Student: The target is coactosin-like protein from Plakobranchidae: MPTTVDKDAISPLYEAVRDDGNELTWLTVRRDGGDLVVDSSGTEYDEFLACLKEDECRFGYVRVTTGDEMSKRAKFAFITWSAPSAGALKRAQLSVDKTALKNVIKSFAVELLTDDKADLSLENVSALVRKAGGANYGTG

The starting binder is: DFEDELLEIIREAVRLVAENPFDYSEPFYIPFPDGRTLIIYFYPNGSATANNPYGIDRDKLRRVLQ

A model of the two together, with the target as the first chain:
């Protein structure tokens, strides 16, 4: 069965995270049967990290503010959480699911695929988005 | 048999790519708990290759990737 994406629920949250006037700074997406659906959203980065379960894969879209005291800018990261205790087939599903989700979540500065929450520290993600203007890095 | 499990997972990967839009500029990743990743490169012409980190029999691997 082809992966489907719940665009009616995900697209408004994606736009909210991008909106400078909105408090939301992140959203997560999970698979429910054949569908990619909203998992959660919020305002605190630690709450985003808490959504990433050891045994369930997730996608994340996060707003990161970068820059010096003169010019702070919002940048966005597309995160693929390859849950380390999930089965190989569920983790493999991510390779097709991310293409489907990117048709809805189209704009981001960096993409990160990882199975280690240490890679997703706000410090590390911030460093990656700061570099995005000068170079394109992919981890997948 | 671990090789049979790997071949089953690869067959599922082939089915996933056949059933879904897929970005052929990117690899298909199958990460395993031991930290190794089976990487399959699918091509628009229907062919595929793989890095074979577990030493699957080459004839069996070729057949499942067809």
């Amino acid at each position: 069965m082809p992966t489907t994406v719940d665009k009616d629920a995900i697209s408004p949250l994606y736009e909210a995270v991008r909106d400078d006037g909105n408090e939301l700074t992140w959203l997560t997406v999970r698979r429910d049967g054949g569908d990619l659906v909203v998992d959660s959203s919020g305002t605190e980065y630690d709450e985003f990290l808490a959504c990433l379960k050891e045994d369930e894969c997730r996608f994340g879209y996060v707003r990161v503010t970068t820059g010096d005291e003169m010019s702070k800018r919002a940048k966005f990261a597309f995160i693929t959480w390859s849950a380390p205790s999930a089965g190989a087939l569920k983790r493999a599903q991510l390779s097709v699911d991310k293409t489907a989700l990117k048709n809805v979540i189209k704009s981001f500065a960096v993409e990160l695929l990882t199975d280690d929450k240490a890679d997703l520290s706000l410090e590390n993600v911030s460093a990656l988005v700061r570099k995005a203007g000068g170079a394109n890095y992919g981890t997948g | 048999d671990f090789e049979d499990e790997l071949l089953e997972i690869i067959r599922e990967a082939v089915r996933l790519v056949a059933e879904n839009p897929f970005d052929y500029s990117e690899p298909f990743y199958i990460p395993f708990p031991d930290g190794r990743t089976l990487i399959i490169y699918f091509y628009p012409n229907g062919s595929a290759t793989a890095n074979n980190p577990y030493g699957i029999d080459r004839d069996k691997l070729r057949r499942v990737l067809q």

Tutor: Every structure and change in binding here is predicted, not measured.

Student: The first round pairs Y29L with S47T. The binder's strand residue Tyr29 hydrogen-bonds through its backbone to target Ser95; Ser47 has no steady contact. Upgrade or downgrade?

Tutor: A predicted upgrade, so this becomes the working design. Leu29 keeps the bond and Thr47 stays off the target. The contacts don't explain the gain or which substitution deserves credit.

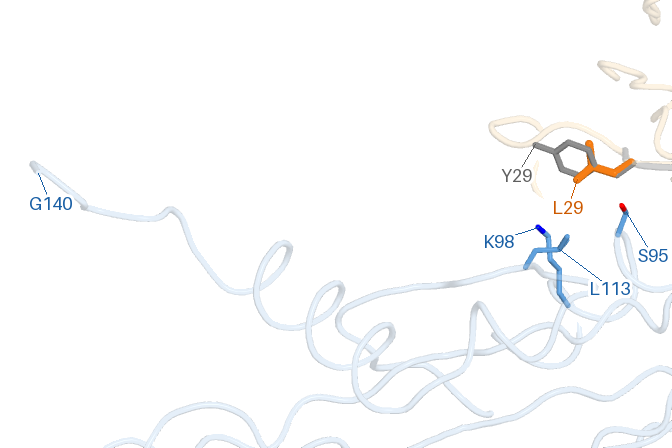
Y29L near Ser95, Lys98 and Leu113, with the old side chain gray, the new orange and target residues blue. These views use one predicted model apiece and draw its polar contacts as dashes; some don't hold up in repeat predictions, and the text doesn't count them.

Student: Loop residue Phe22 packs against Ser95 and Val96 on a target helix. Would F22W be preferred?

Tutor: No, the working design is predicted to bind far better. The variant finds no reliable placement; perhaps tryptophan's larger ring fits poorly.

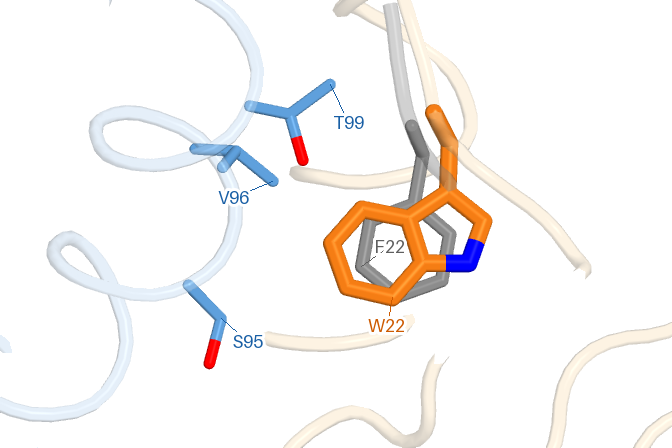
F22W near target Ser95, Val96 and Thr99.

Student: Suppose F22W comes with V64A, in the binder's second helix, where Val64 has no steady target contact. Should we expect improvement?

Tutor: No, expect a steep decline. Trp22 does reach target Ser95 and Val96, and binder Leu16 gains target Ala92, while Ala64 remains uninvolved. Touching the same residues apparently doesn't guarantee an equally good fit.

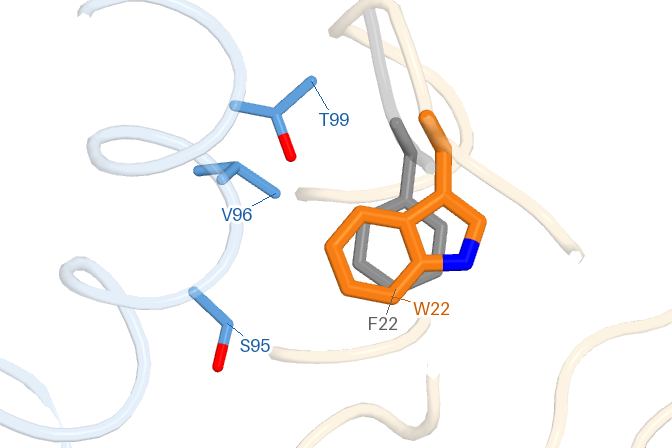
F22W beside target Ser95, Val96 and Thr99.

Student: Is F22W with F28L and I40V worth synthesizing? In the binder's strands, Phe28 covers target Ala92, Ser95 and Val96, while Ile40 makes no lasting contact.

Tutor: No, it probably binds much worse. No dependable pose emerges, and F22W alone could account for that.

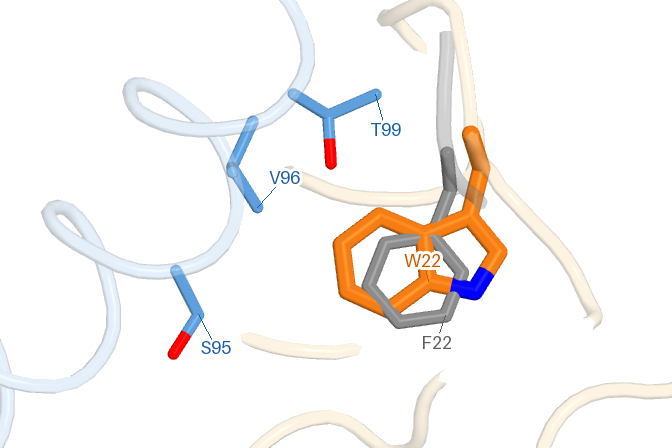
F22W with target Ser95, Val96 and Thr99.

Student: What about F22W and F28L with R36K, where the binder's second-strand Arg36 has no steady contact? Up or down?

Tutor: Far down in the predictions, again without a trustworthy pose. Changing both rings that meet target Val96 may disrupt that patch.

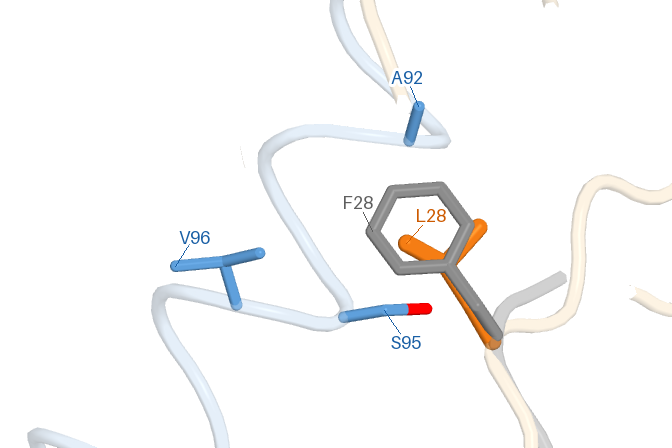
F28L near target Ala92, Ser95 and Val96.

Student: Would F28L alone be preferred, replacing that ring over target Ala92, Ser95 and Val96?

Tutor: No, modelled binding is much weaker. Leu28 retains only Ser95, suggesting that here the smaller side chain leaves hydrophobic surface uncovered.

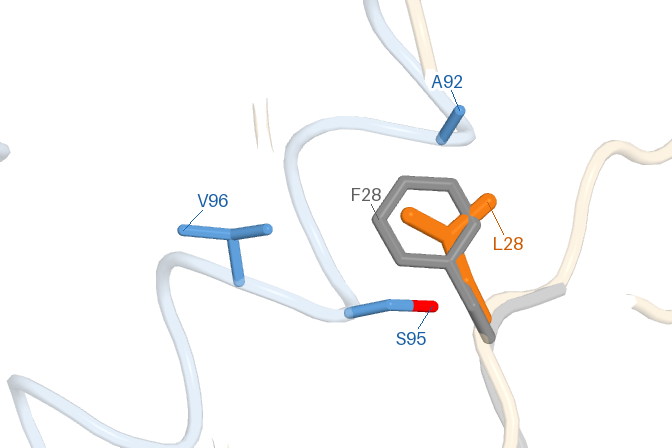
F28L beside target Ala92, Ser95 and Val96.

Student: Next come E26D, F28V and P31F. Besides Phe28's packing, loop residue Glu26 forms salt bridges with target Lys98 and Lys102, near the like-charged Glu111, and strand residue Pro31 rests on target Arg91. Should we expect improvement?

Tutor: No, expect a large decline, with no credible pose. A shorter acid, a smaller hydrophobe and a bulky replacement for proline could each contribute.

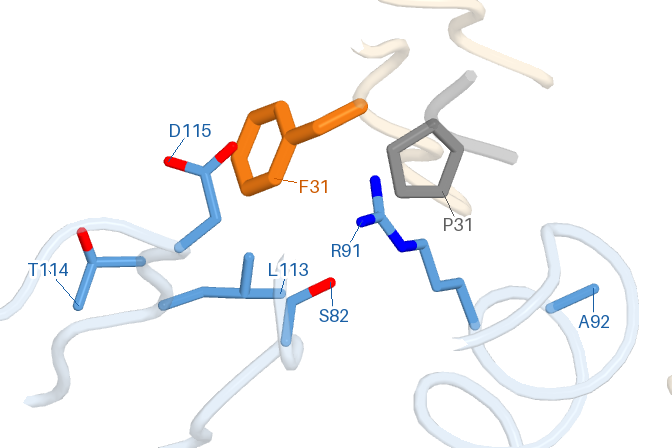
P31F near target Ser82, Arg91, Ala92 and Leu113.

Student: Is F28L with R36K and L38I worth making? Phe28 lies on the target helix; Arg36 and its strand neighbor Leu38 have no steady contacts.

Tutor: Likely yes: predicted binding improves, and all three enter the working design. Leu28 touches only Ser95, and Lys36 and Ile38 stay off the target. Binder Ile30 gains target Ala88, while binder Leu16 loses Val96. Since F28L alone fared badly, the second-strand substitutions seem to compensate, perhaps by repacking the binder.

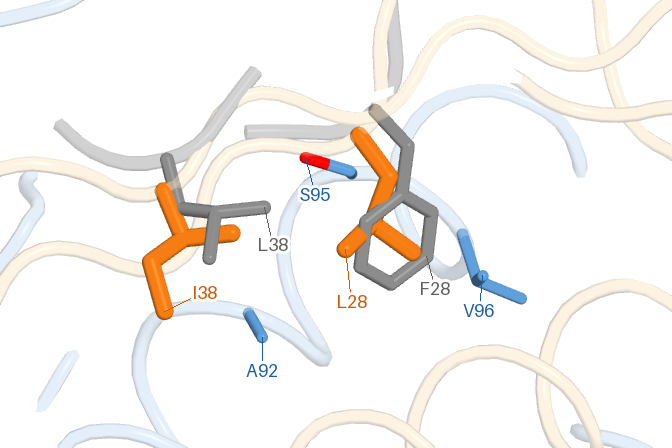
F28L and L38I, with target Ala92, Ser95 and Val96.

Student: L29R changes the residue whose backbone bonds to target Ser95. Upgrade or downgrade?

Tutor: A large predicted downgrade. The bond survives, so the side chain is the likely cause; a long, charged group may suit the area near target Leu113 poorly.

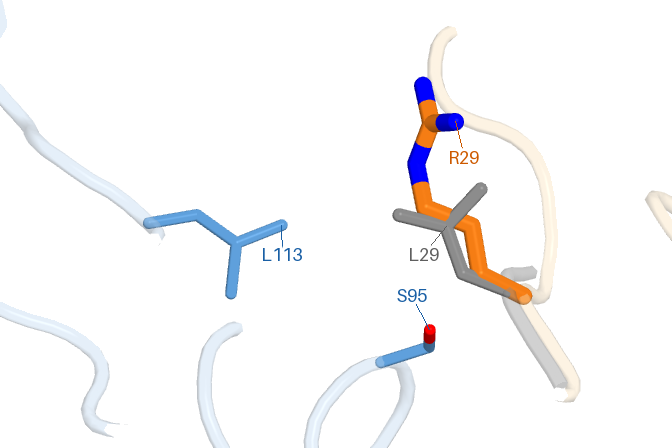
L29R near target Ser95 and Leu113.

Student: Would L16M with L29Y be preferred? Leu16, in the binder's first helix, packs against target Gln93, and Leu29 bonds to Ser95.

Tutor: No, the working design is computed to bind far better. Met16 touches both Gln93 and target Leu89, and Tyr29 keeps the bond, so contacts don't explain it. Undoing Y29L may contribute.

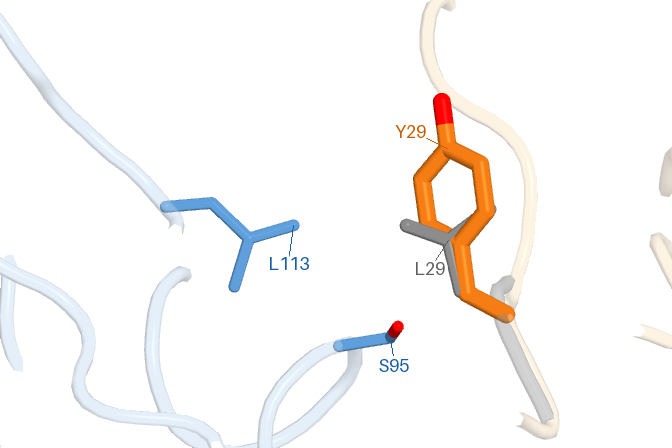
L29Y near target Ser95 and Leu113.

Student: Binder Leu28 packs on target Ser95, and Leu29 bonds to it. Should L28M with L29R help?

Tutor: No, expect a sharp decline. Met28 adds target Ala92 and binder Ile9 gains Ala88, but Arg29 only grazes target Arg91 and Ser95, and binder Glu26 loses its bridge to Lys102. Those lost polar links may outweigh the added packing.

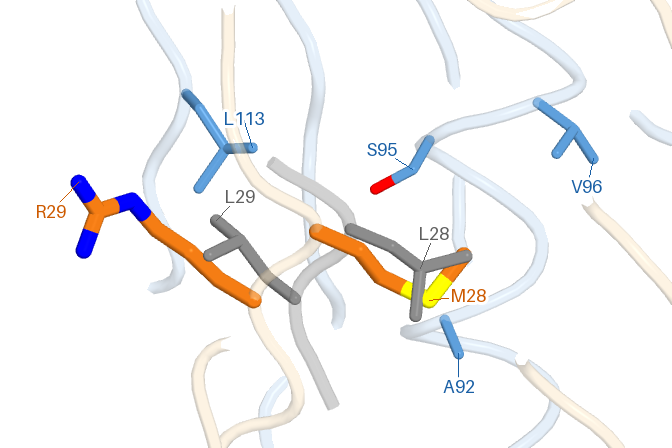
L28M and L29R near target Ala92, Ser95, Val96 and Leu113.

Student: Is L16F with V17M worth synthesizing? In the binder's first helix, Leu16 meets target Gln93 and Val17 just brushes Val96.

Tutor: No, it probably binds much worse. Its placement is uncertain; two larger side chains may crowd the target helix.

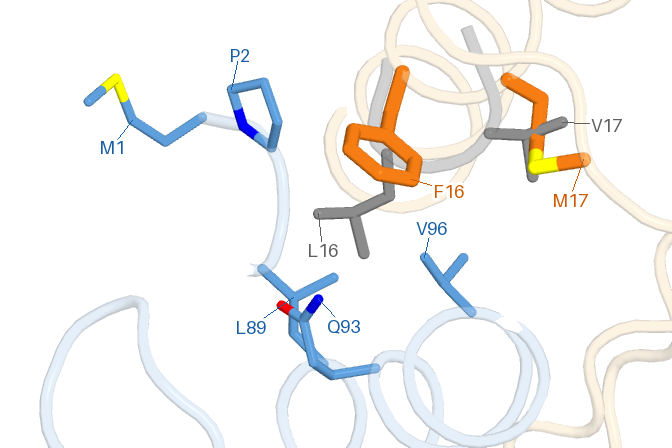
L16F and V17M laid onto the earlier pose, near target Leu89, Gln93 and Val96.

Student: Phe22 still packs on target Ser95 and Val96. Is F22W an upgrade or downgrade in the present working design?

Tutor: A severe predicted downgrade, with no reliable pose. The revised strands seem to make tryptophan no easier to accommodate.

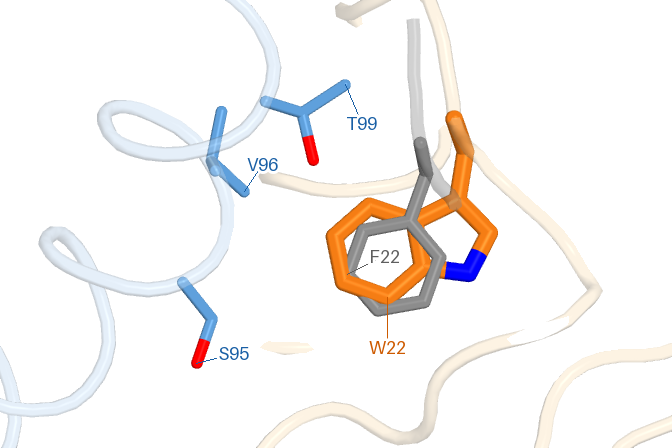
F22W near target Ser95, Val96 and Thr99.

Student: Would V17K, L29Y and P31F together be preferred? The old residues respectively brush target Val96, bond to Ser95 and pack on Arg91.

Tutor: No, predicted binding is far poorer, and the binder sits differently. Lys17 has no steady contact, Tyr29 scarcely reaches Ser95, and Phe31 takes over the backbone bond. Replacing proline frees a backbone NH, which might encourage this rearrangement.

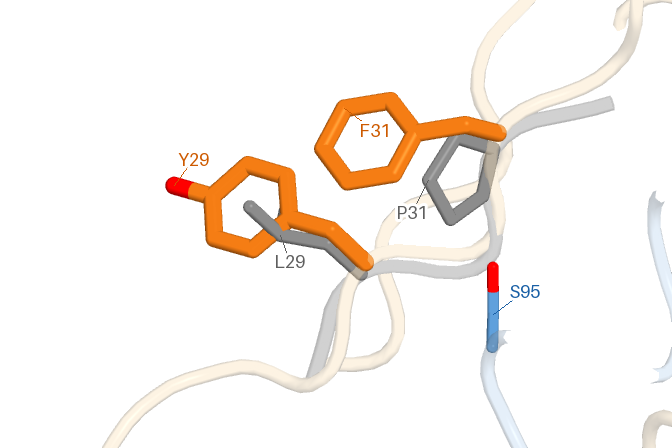
P31F and L29Y near target Ser95, with the old binder laid onto the new pose.

Student: Should we expect gains from E12K with L16F? Along the binder's first helix, Glu12 packs on target Leu89 and Leu16 on Gln93.

Tutor: No, expect a large loss, with no convincing placement. Both L16F variants behave this way, hinting at crowding, though the charge reversal could also matter.

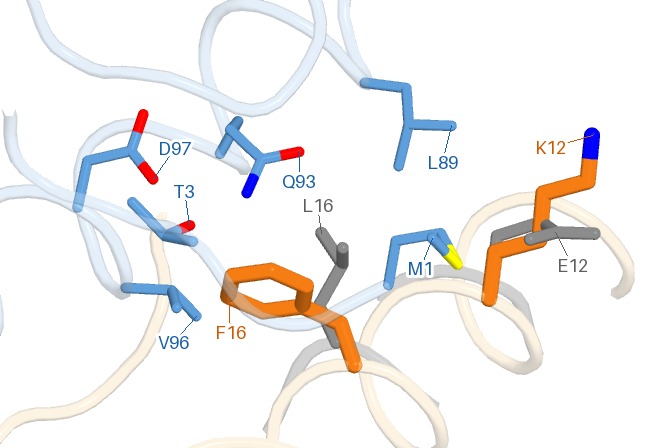
L16F and E12K laid onto the earlier pose, near target Leu89, Gln93, Val96 and Asp97.

Student: Binder loop residue Pro21 only lightly touches target Val96 and Thr99. Is P21A worth making?

Tutor: No, it probably binds far worse, and no secure pose appears. Proline restricts the backbone, so it may hold the neighboring Asn20 and Phe22 in place.

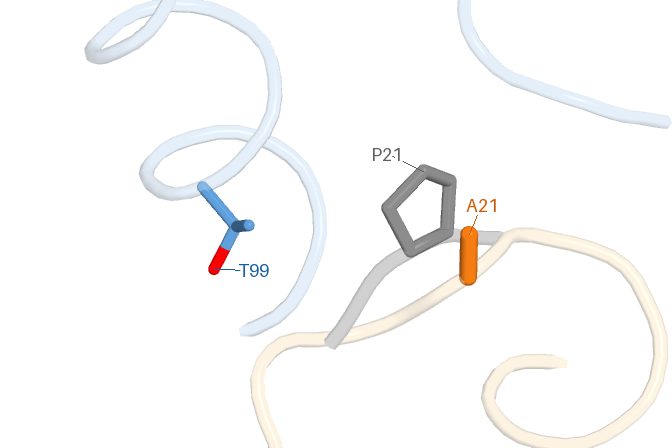
P21A laid onto the earlier pose, near target Thr99.

Student: I40V shortens a second-strand binder residue with no steady target contact. Upgrade or downgrade?

Tutor: A predicted upgrade, and it is carried forward. Val40 stays off the target, while binder Leu28 loses Ser95 and Ile30 loses Ala88. The contacts don't explain the gain; internal packing might.

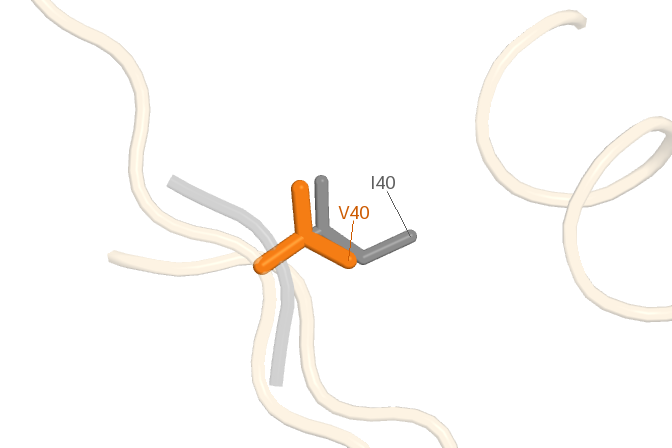
I40V, with no target residue close enough to draw.

Student: Which design is best overall?

Tutor: The one carrying F28L, Y29L, R36K, L38I, I40V and S47T, predicted to bind far better than the start, with a confidently modelled interface: DFEDELLEIIREAVRLVAENPFDYSEPLLIPFPDGKTIIVYFYPNGTATANNPYGIDRDKLRRVLQ

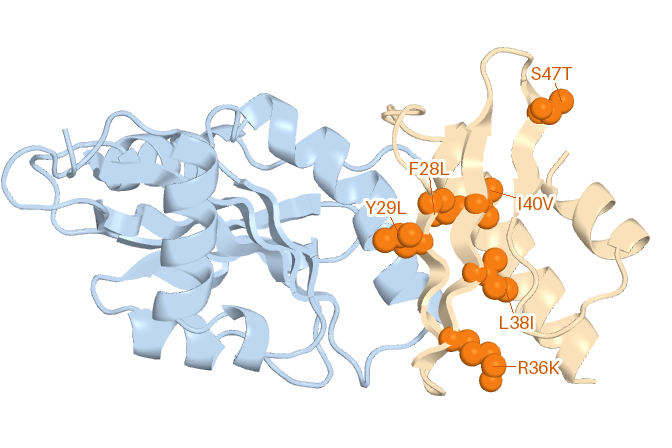
The final complex, target pale blue and binder pale orange, with substituted side chains as orange spheres.

Student: So what does this target want from a binder?

Tutor: The predictions favor covering its helical face from Ala88 to Lys102, largely with nonpolar side chains. Binder Phe22 meets Ser95 and Val96, Leu16 meets Gln93, and Glu12 packs on Leu89. Along the binder's strand, Ile30, Pro31 and Phe32 lie on target Ala92, Arg91 and Ala88.

Polar links complete the interface. Binder Glu26 pairs with target Lys98 and Lys102, and the backbones of Leu29 and Asp23 bond to target Ser95 and Thr99. Binder Glu19 and Asn20 hydrogen-bond to the target's N-terminus at Met1 and Thr3.

The predictions favor keeping proline at binder position 21, phenylalanine at 22, and leucine at 16 and 29. They disfavor tryptophan at 22, arginine at 29 and, less certainly, larger residues at 16 or phenylalanine at 31. Leucine at 28 is favored only alongside R36K and L38I, so strand positions that never touch the target deserve attention too.